Substitutions in a minibinder against a carboxypeptidase regulatory-like domain

The target is a carboxypeptidase regulatory-like domain-containing protein from Planctomycetaceae. Its site combines strands with surrounding loops, offering nonpolar and aromatic side chains with acidic residues nearby. Every structure and binding outcome here is predicted from modelled complexes, and none is measured.

Target sequence: MLTLNLRPVQTGILLAAAALLLPGCGASSEQPDFVSELVPVTGTVTLDGAPLEGVMVNFMPQEGNAIAYGLTDASGKYSLQPQMSGQAEKESSGALPGEYQVYISKLVLPDGTAVPEGLSDAEAEEKGAKQLLPPKYSSPANSSLKATVEKGQTTVDFDLKK

Starting binder, 89 residues: SEEEERRQRRFDRNLRRMLRGFGPDRRHMERVLREAREEGFDDKELQVVLNIMMQRIRYGPESREDVRRKLKKKGFTEEQIEIVLRALQ

Co-folded model of the target and the binder:
């Protein structure tokens, strides 16, 4: 039996002693199965044919799977990793299979530079920060972008137009 | 532990980066997540709450019964479900 998975809330409740005490953790439906089901996802983002660097690609699941995200490099390439906590986060890449709404975002200051990580949203707004991309790509509520992650499918490209 | 604290800081940093794309709803979402964390929700449970909020932003609010059903499927206790439902008001 692997070390009992203890979180402060779970420890205070029962250590989820019931099904969570089961031996052969590989047969459990709890944590390791989630990581083993991740599908590597990569792709490129272009705007009017040119690579788009430094944008965050966000995959928002329709069914409550883990959110996945990736930041594009100088060639416009990104690789997804799941937004999650625990031991698996550092060792994880990809996303769970499923349907996703996608938004692609980068806040920029009026001089075109990225908003510093430590700047609050209120401070960024006060300094005139705006989304680089129009709401049809950058707004979680209004983005028209979608993606399907399937077993064996590893590439999702976004060819954006202004 | 120190390892858990590092993982939580990383989770929080990544969450902040993602919420930066949510515009006017960011403050409400941060409040709901903060309240849930104060009630002892772990990061996995916070991810479920976040997914529900993102769906509400895109598709509008779900009925209390639909949210309850989703949370039950994810293993939330009745106490946790009521906390989420109240926070989403």
């Amino acid at each position: 039996m692997l070390t009992l998975n203890l979180r402060p809330v779970q420890t205070g409740i029962l250590l989820a002693a019931a099904a969570l005490l089961l031996p052969g953790c590989g047969a459990s439906s709890e944590q390791p199965d989630f990581v083993s089901e991740l599908v590597p996802v990569t792709g490129t983002v272009t705007l009017d044919g040119a690579p788009l660097e430094g944008v965050m690609v966000n995959f928002m699941p329709q069914e409550g799977n883990a959110i996945a995200y990736g930041l594009t490099d100088a060639s416009g390439k990104y690789s997804l990793q799941p937004q999650m906590s625990g031991q698996a986060e550092k060792e994880s890449s990809g996303a769970l299979p499923g349907e996703y709404q996608v938004y692609i975002s980068k806040l920029v200051l009026p001089d075109g530079t990225a908003v510093p990580e430590g700047l609050s949203d209120a401070e960024a707004e006060e300094k005139g920060a705006k989304q680089l991309l129009p709401p049809k790509y950058s707004s979680p509520a209004n983005s028209s972008l979608k993606a399907t992650v399937e077993k064996g499918q590893t590439t999702v490209d976004f060819d954006l137009k202004k | 532990s120190e390892e858990e604290e590092r993982r939580q800081r990383r989770f929080d940093r990544n969450l902040r980066r993602m919420l930066r794309g949510f515009g006017p709803d960011r403050r409400h979402m941060e409040r709901v997540l903060r309240e849930a964390r104060e009630e002892g929700f772990d990061d996995k449970e916070l991810q479920v709450v976040l997914n529900i909020m993102m769906q509400r932003i895109r598709y509008g609010p779900e009925s209390r019964e639909d949210v309850r059903r989703k949370l039950k499927k994810k293993g939330f206790t009745e106490e946790q479900i009521e906390i989420v439902l109240r926070a989403l008001q």

The binder initially meets the target mainly through helices 1 and 3. Each variant changes the binder and is compared with the best design so far.

The leucine 19 to aspartate change in helix 1 seems to hurt predicted binding badly. The leucine only grazes the target's Asp121, and the variant yields no reliable pose. Repulsion between the two acids or disturbed packing within the binder could be responsible.

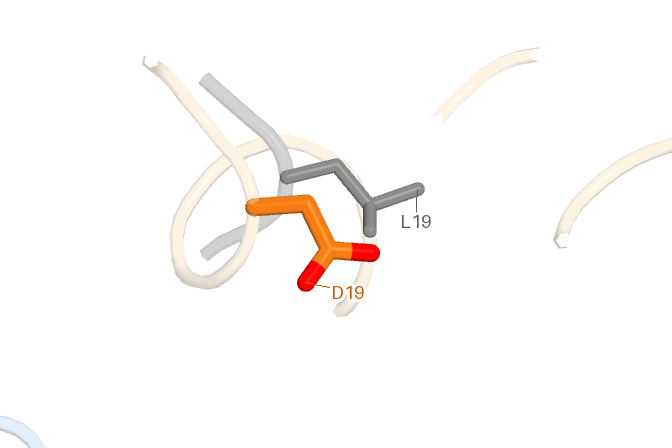
Leucine 19 to aspartate, with the old side chain gray and the new one orange; target residues, blue in these close-ups, are too distant to appear here. Throughout, dashed lines are the polar contacts of just the one model drawn; the text follows the consensus of the predictions, so the two can differ.

The asparagine 14 to threonine variant shows essentially unchanged predicted binding. Threonine preserves this helix 1 position's hydrogen bond and packing with the target's Tyr69 and adds contact with Gln83, so either small polar residue appears to serve. Asparagine stays.

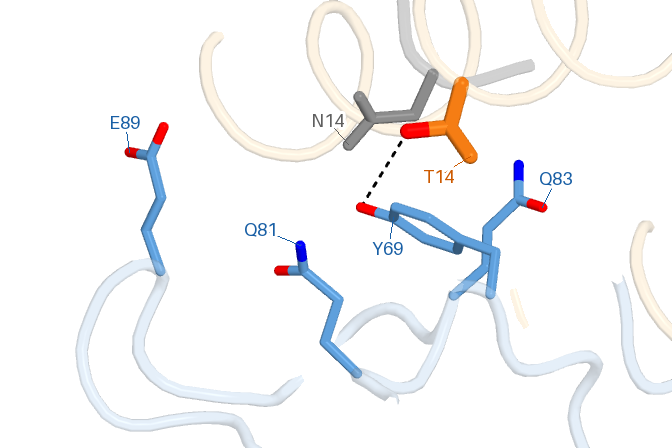
Asparagine 14 to threonine, near target Tyr69, Gln83 and Glu89.

The variant pairing glycine 21 to proline with asparagine 51 to leucine behaves as an improved binder in the model. In helix 1, glycine hardly reaches the target's Gln131, whereas proline rests against Tyr103, Ser105 and Pro140. In helix 3, leucine trades a hydrogen bond to the target's Asn65 backbone for packing on Met60, Pro61, Asn65 and Ile67. Added nonpolar contact plausibly outweighs the hydrogen bonds lost here and nearby. Neither substitution can be credited alone, and both are carried forward.

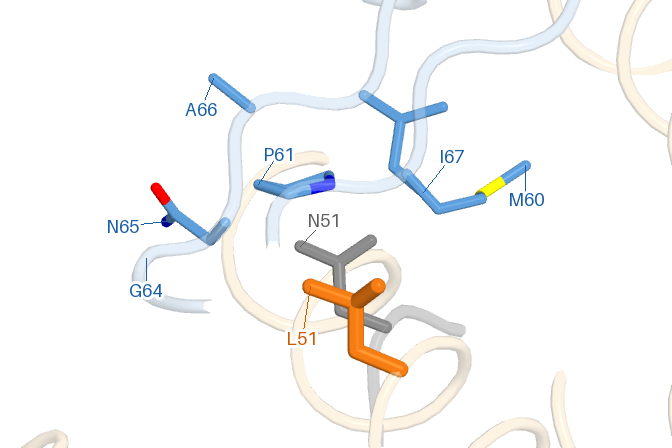
Asparagine 51 to leucine, beside target Met60, Pro61, Asn65 and Ile67.

With methionine 18 to phenylalanine and proline 21 to leucine, the binder's predicted hold on the target is much weaker. Methionine, in helix 1, spans the target's Met56, Ile67, Tyr69 and Gln83 and makes a backbone hydrogen bond to Tyr103. Phenylalanine loses these and lies against Asn58, Met60 and Tyr103, while leucine retains only Tyr103 of proline's partners. Either could be at fault.

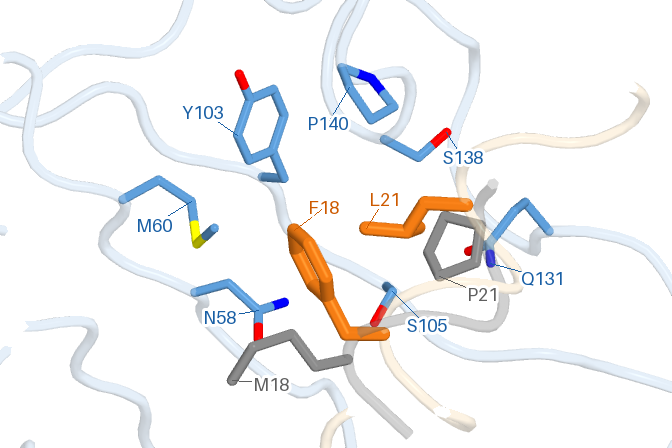
Methionine 18 to phenylalanine and proline 21 to leucine, among target Asn58, Met60, Tyr103 and Pro140.

Combining phenylalanine 11 to isoleucine with proline 21 to histidine gives a far weaker predicted binder. Isoleucine, in helix 1, keeps the target's Met84 but loses Ser85 and both the packing and backbone hydrogen bond with Gln83. Histidine hydrogen bonds to target Ser105 and Gln131 but leaves Tyr103 and Pro140. The new bonds apparently cannot offset the combined losses.

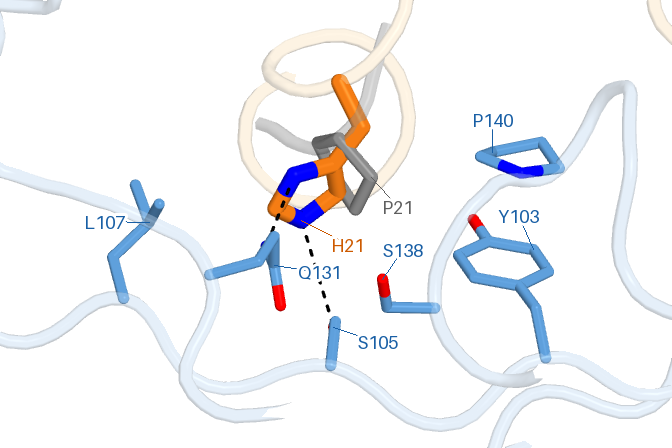
Proline 21 to histidine, near target Tyr103, Ser105, Gln131 and Pro140.

Changing proline 21 to asparagine and lysine 74 to arginine seems to hurt predicted binding. Asparagine retains packing on the target's Tyr103 and Pro140 and hydrogen bonds to Ser105 and Gln131. In helix 4, arginine bonds to the backbone of target Gly64, which lysine only brushes. These added contacts do not explain the decline.

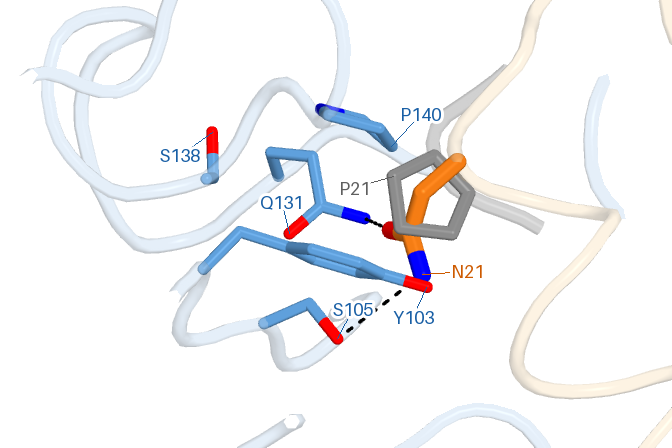
Proline 21 to asparagine, near target Tyr103, Ser105, Gln131 and Pro140.

The methionine 18 to glutamine variant shows reduced predicted binding. Glutamine gains a hydrogen bond to the target's Gln83 and keeps the backbone bond to Tyr103, but gives up Met56, Ile67 and Tyr69. A polar amide probably suits this largely nonpolar patch poorly.

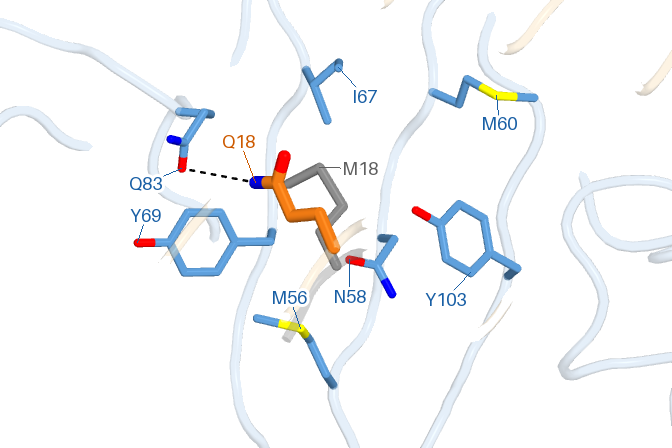
Methionine 18 to glutamine, among target Met56, Ile67, Tyr69 and Gln83.

The variant with methionine 18 to leucine and arginine 58 to glutamine behaves as a severely compromised binder in the model. Leucine contacts the target's Asn58 and Ile67, covering less than methionine. In helix 3, arginine hydrogen bonds to target Gln101 and the backbones of Pro140, Ala141 and Ser143, whereas the shorter glutamine only leans on Met60 and Gln101. Losing that network may be costly, though the substitutions are not separated here.

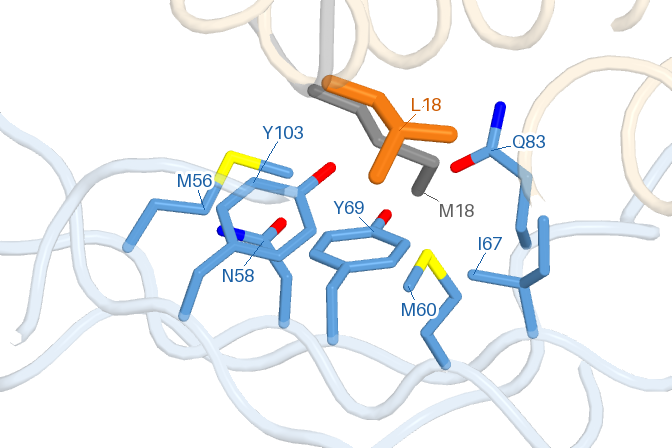
Methionine 18 to leucine, near target Asn58, Ile67 and Tyr103.

With proline 21 to tryptophan and leucine 51 to tyrosine, the predicted hold is much weaker. No dependable pose emerges. The original residues lie against the target's Tyr103 and Pro140, and Met60 and Ile67, respectively, so one or both large rings may simply lack room.

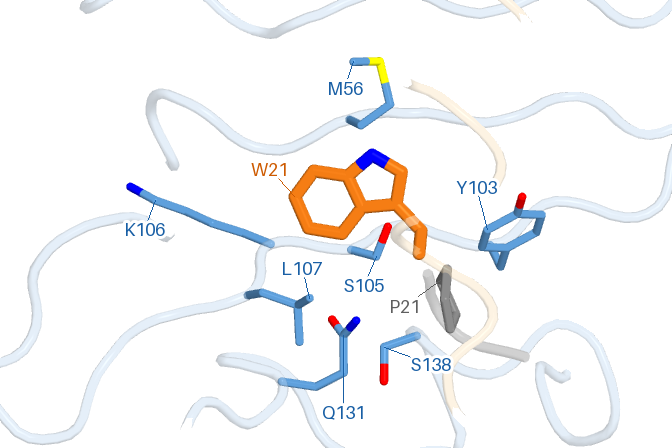
Proline 21 to tryptophan, with target Tyr103, Ser105, Leu107 and Gln131.

Leucine 50 to tryptophan, in helix 3, makes a far weaker predicted binder. Tryptophan adds the target's Met60 to leucine's contact with Ile67, but binder Arg17 loses its salt bridge to target Glu117. The bulky double ring may unsettle the fit elsewhere.

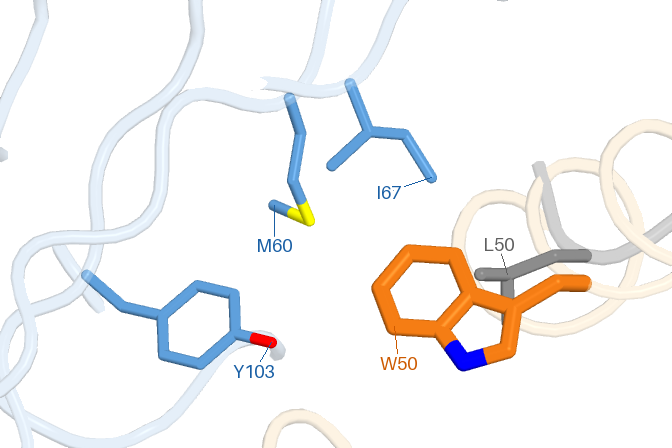
Leucine 50 to tryptophan, beside target Met60, Ile67 and Tyr103.

Changing leucine 15 to tyrosine and methionine 18 to leucine seems to do little to predicted binding. Tyrosine turns a marginal helix 1 contact with the target's Gln83 into packing, while binder Phe11 loses its grip on that residue. Leucine 18 touches target Asn58, Ile67 and Gln83 but misses Met56 and Tyr69. Its tolerance here points toward glutamine 58 in the earlier loss, unless tyrosine is compensating. Neither substitution is kept.

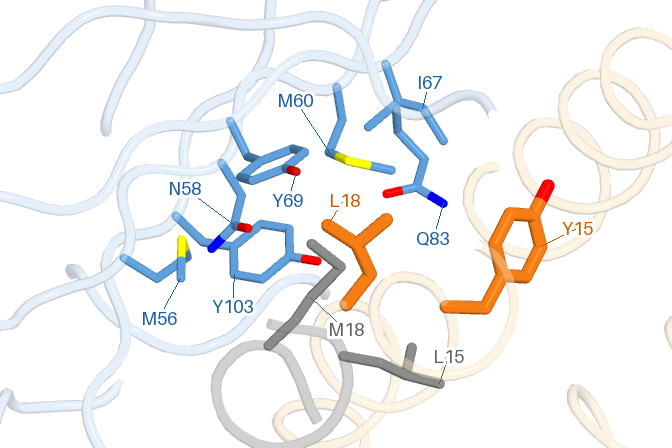
Methionine 18 to leucine and leucine 15 to tyrosine, near target Asn58, Ile67 and Gln83.

The lysine 74 to arginine variant shows greatly improved predicted binding and is carried forward. Arginine settles against the target's Gly64, and binder Gln47 switches its hydrogen bond from the backbone of target Ile67 to that of Asn65. Arginine's broad, flat tip may suit this loop, though such modest changes hardly explain so large a gain. The result also implicates asparagine 21 in the earlier pairing's decline.

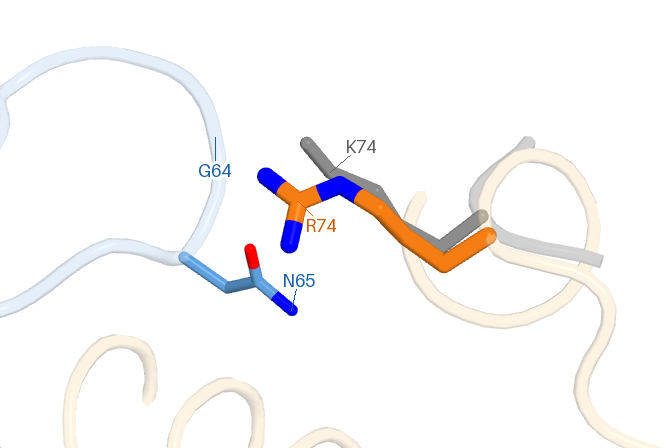
Lysine 74 to arginine, beside target Gly64 and Asn65.

The variant pairing glutamine 47 to asparagine with leucine 50 to phenylalanine behaves as an improved binder in the model. Asparagine, in helix 3, keeps the hydrogen bond to the target's Asn65 backbone and adds one to Gln83's. Phenylalanine extends leucine's packing from target Ile67 to Met60, as tryptophan did, but its smaller ring may fit more easily. Both are kept, with their separate contributions unknown.

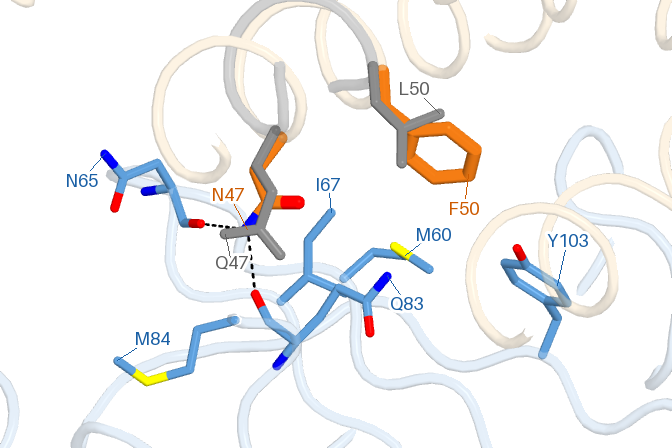
Glutamine 47 to asparagine and leucine 50 to phenylalanine, among target Met60, Asn65, Ile67 and Gln83.

With phenylalanine 11 to leucine, the predicted hold is much weaker. Leucine touches only the target's Ser85, giving up packing on Gln83 and Met84 and the backbone bond to Gln83. Binder Arg7 also leaves target Ser85. Consistent with the isoleucine variant, this loop seems to prefer an aromatic ring.

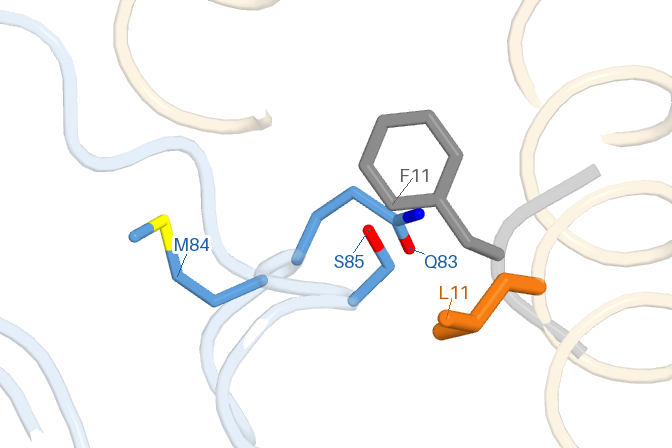
Phenylalanine 11 to leucine, beside target Gln83, Met84 and Ser85.

Asparagine 14 to alanine makes a far weaker predicted binder. Alanine cannot hydrogen bond to the target's Tyr69, and the pose shifts, leaving it against Met84 while binder Arg17 takes over Tyr69. Since threonine preserves both the bond and predicted binding, that bond probably helps position helix 1.

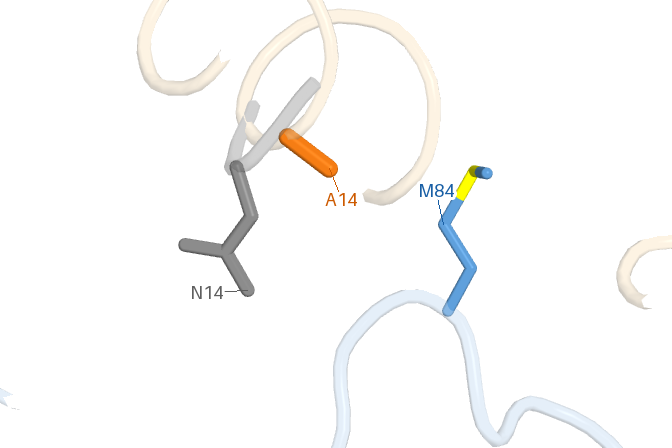
Asparagine 14 to alanine near target Met84, with the old binder laid onto the new pose.

The phenylalanine 22 to tyrosine change in helix 1 seems to hurt predicted binding. Both rings rest on the target's Pro140, but binder Met54 loses its contact there. The added hydroxyl gains no hydrogen bond to the target and may disturb nonpolar packing.

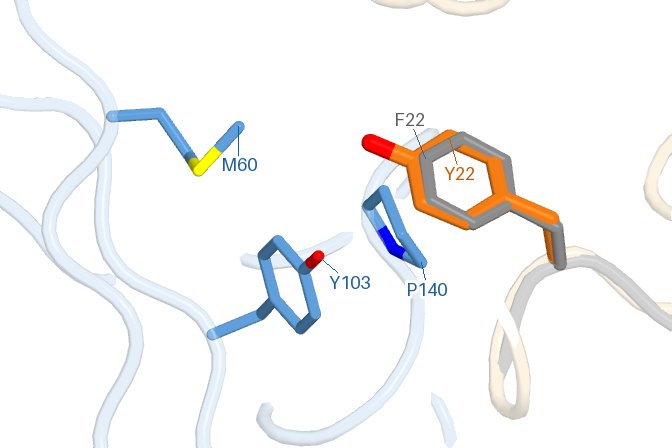
Phenylalanine 22 to tyrosine, near target Met60, Tyr103 and Pro140.

The best design overall carries glycine 21 to proline, glutamine 47 to asparagine, leucine 50 to phenylalanine, asparagine 51 to leucine and lysine 74 to arginine. It is predicted to bind far better than the start, with a confidently modelled interface.

Final binder: SEEEERRQRRFDRNLRRMLRPFGPDRRHMERVLREAREEGFDDKELNVVFLIMMQRIRYGPESREDVRRKLKKRGFTEEQIEIVLRALQ

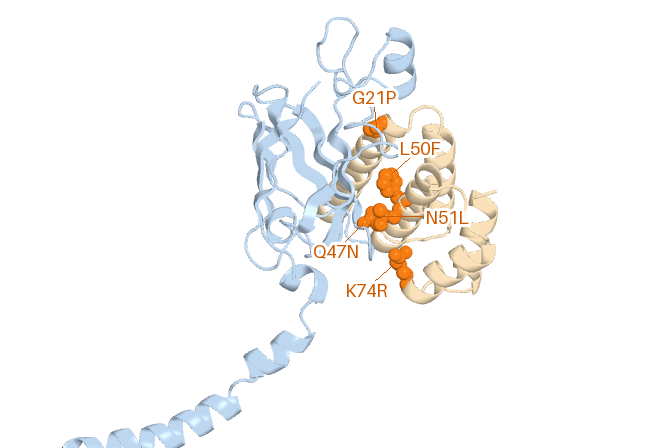
The final complex, with the target pale blue, the binder pale orange and side chains that differ from the start as orange spheres.

Along binder helix 1, the predictions favor phenylalanine at 11 against the target's Gln83 and Met84, a small hydrogen-bonding residue at 14 for Tyr69, a flexible nonpolar residue at 18, and proline at 21 and phenylalanine at 22 over Pro140. Along helix 3, they favor asparagine at 47 for the target's loop backbones, phenylalanine at 50 and leucine at 51 over Met60 and Ile67, and probably arginine at 58 for the Pro140 loop, though these were only changed in pairs. Arginine at 74, beside target Gly64, gives the clearest single predicted gain. Binder Arg17, Arg20, Arg26 and Arg27 complement the target's acidic edge but remain untested.

The predictions disfavor aspartate at binder position 19, tryptophan at 50, a hydroxyl on the ring at 22, and removing the ring at 11 or the polar group at 14. Polar replacements at 18 and 21 also fare poorly, even when they add hydrogen bonds.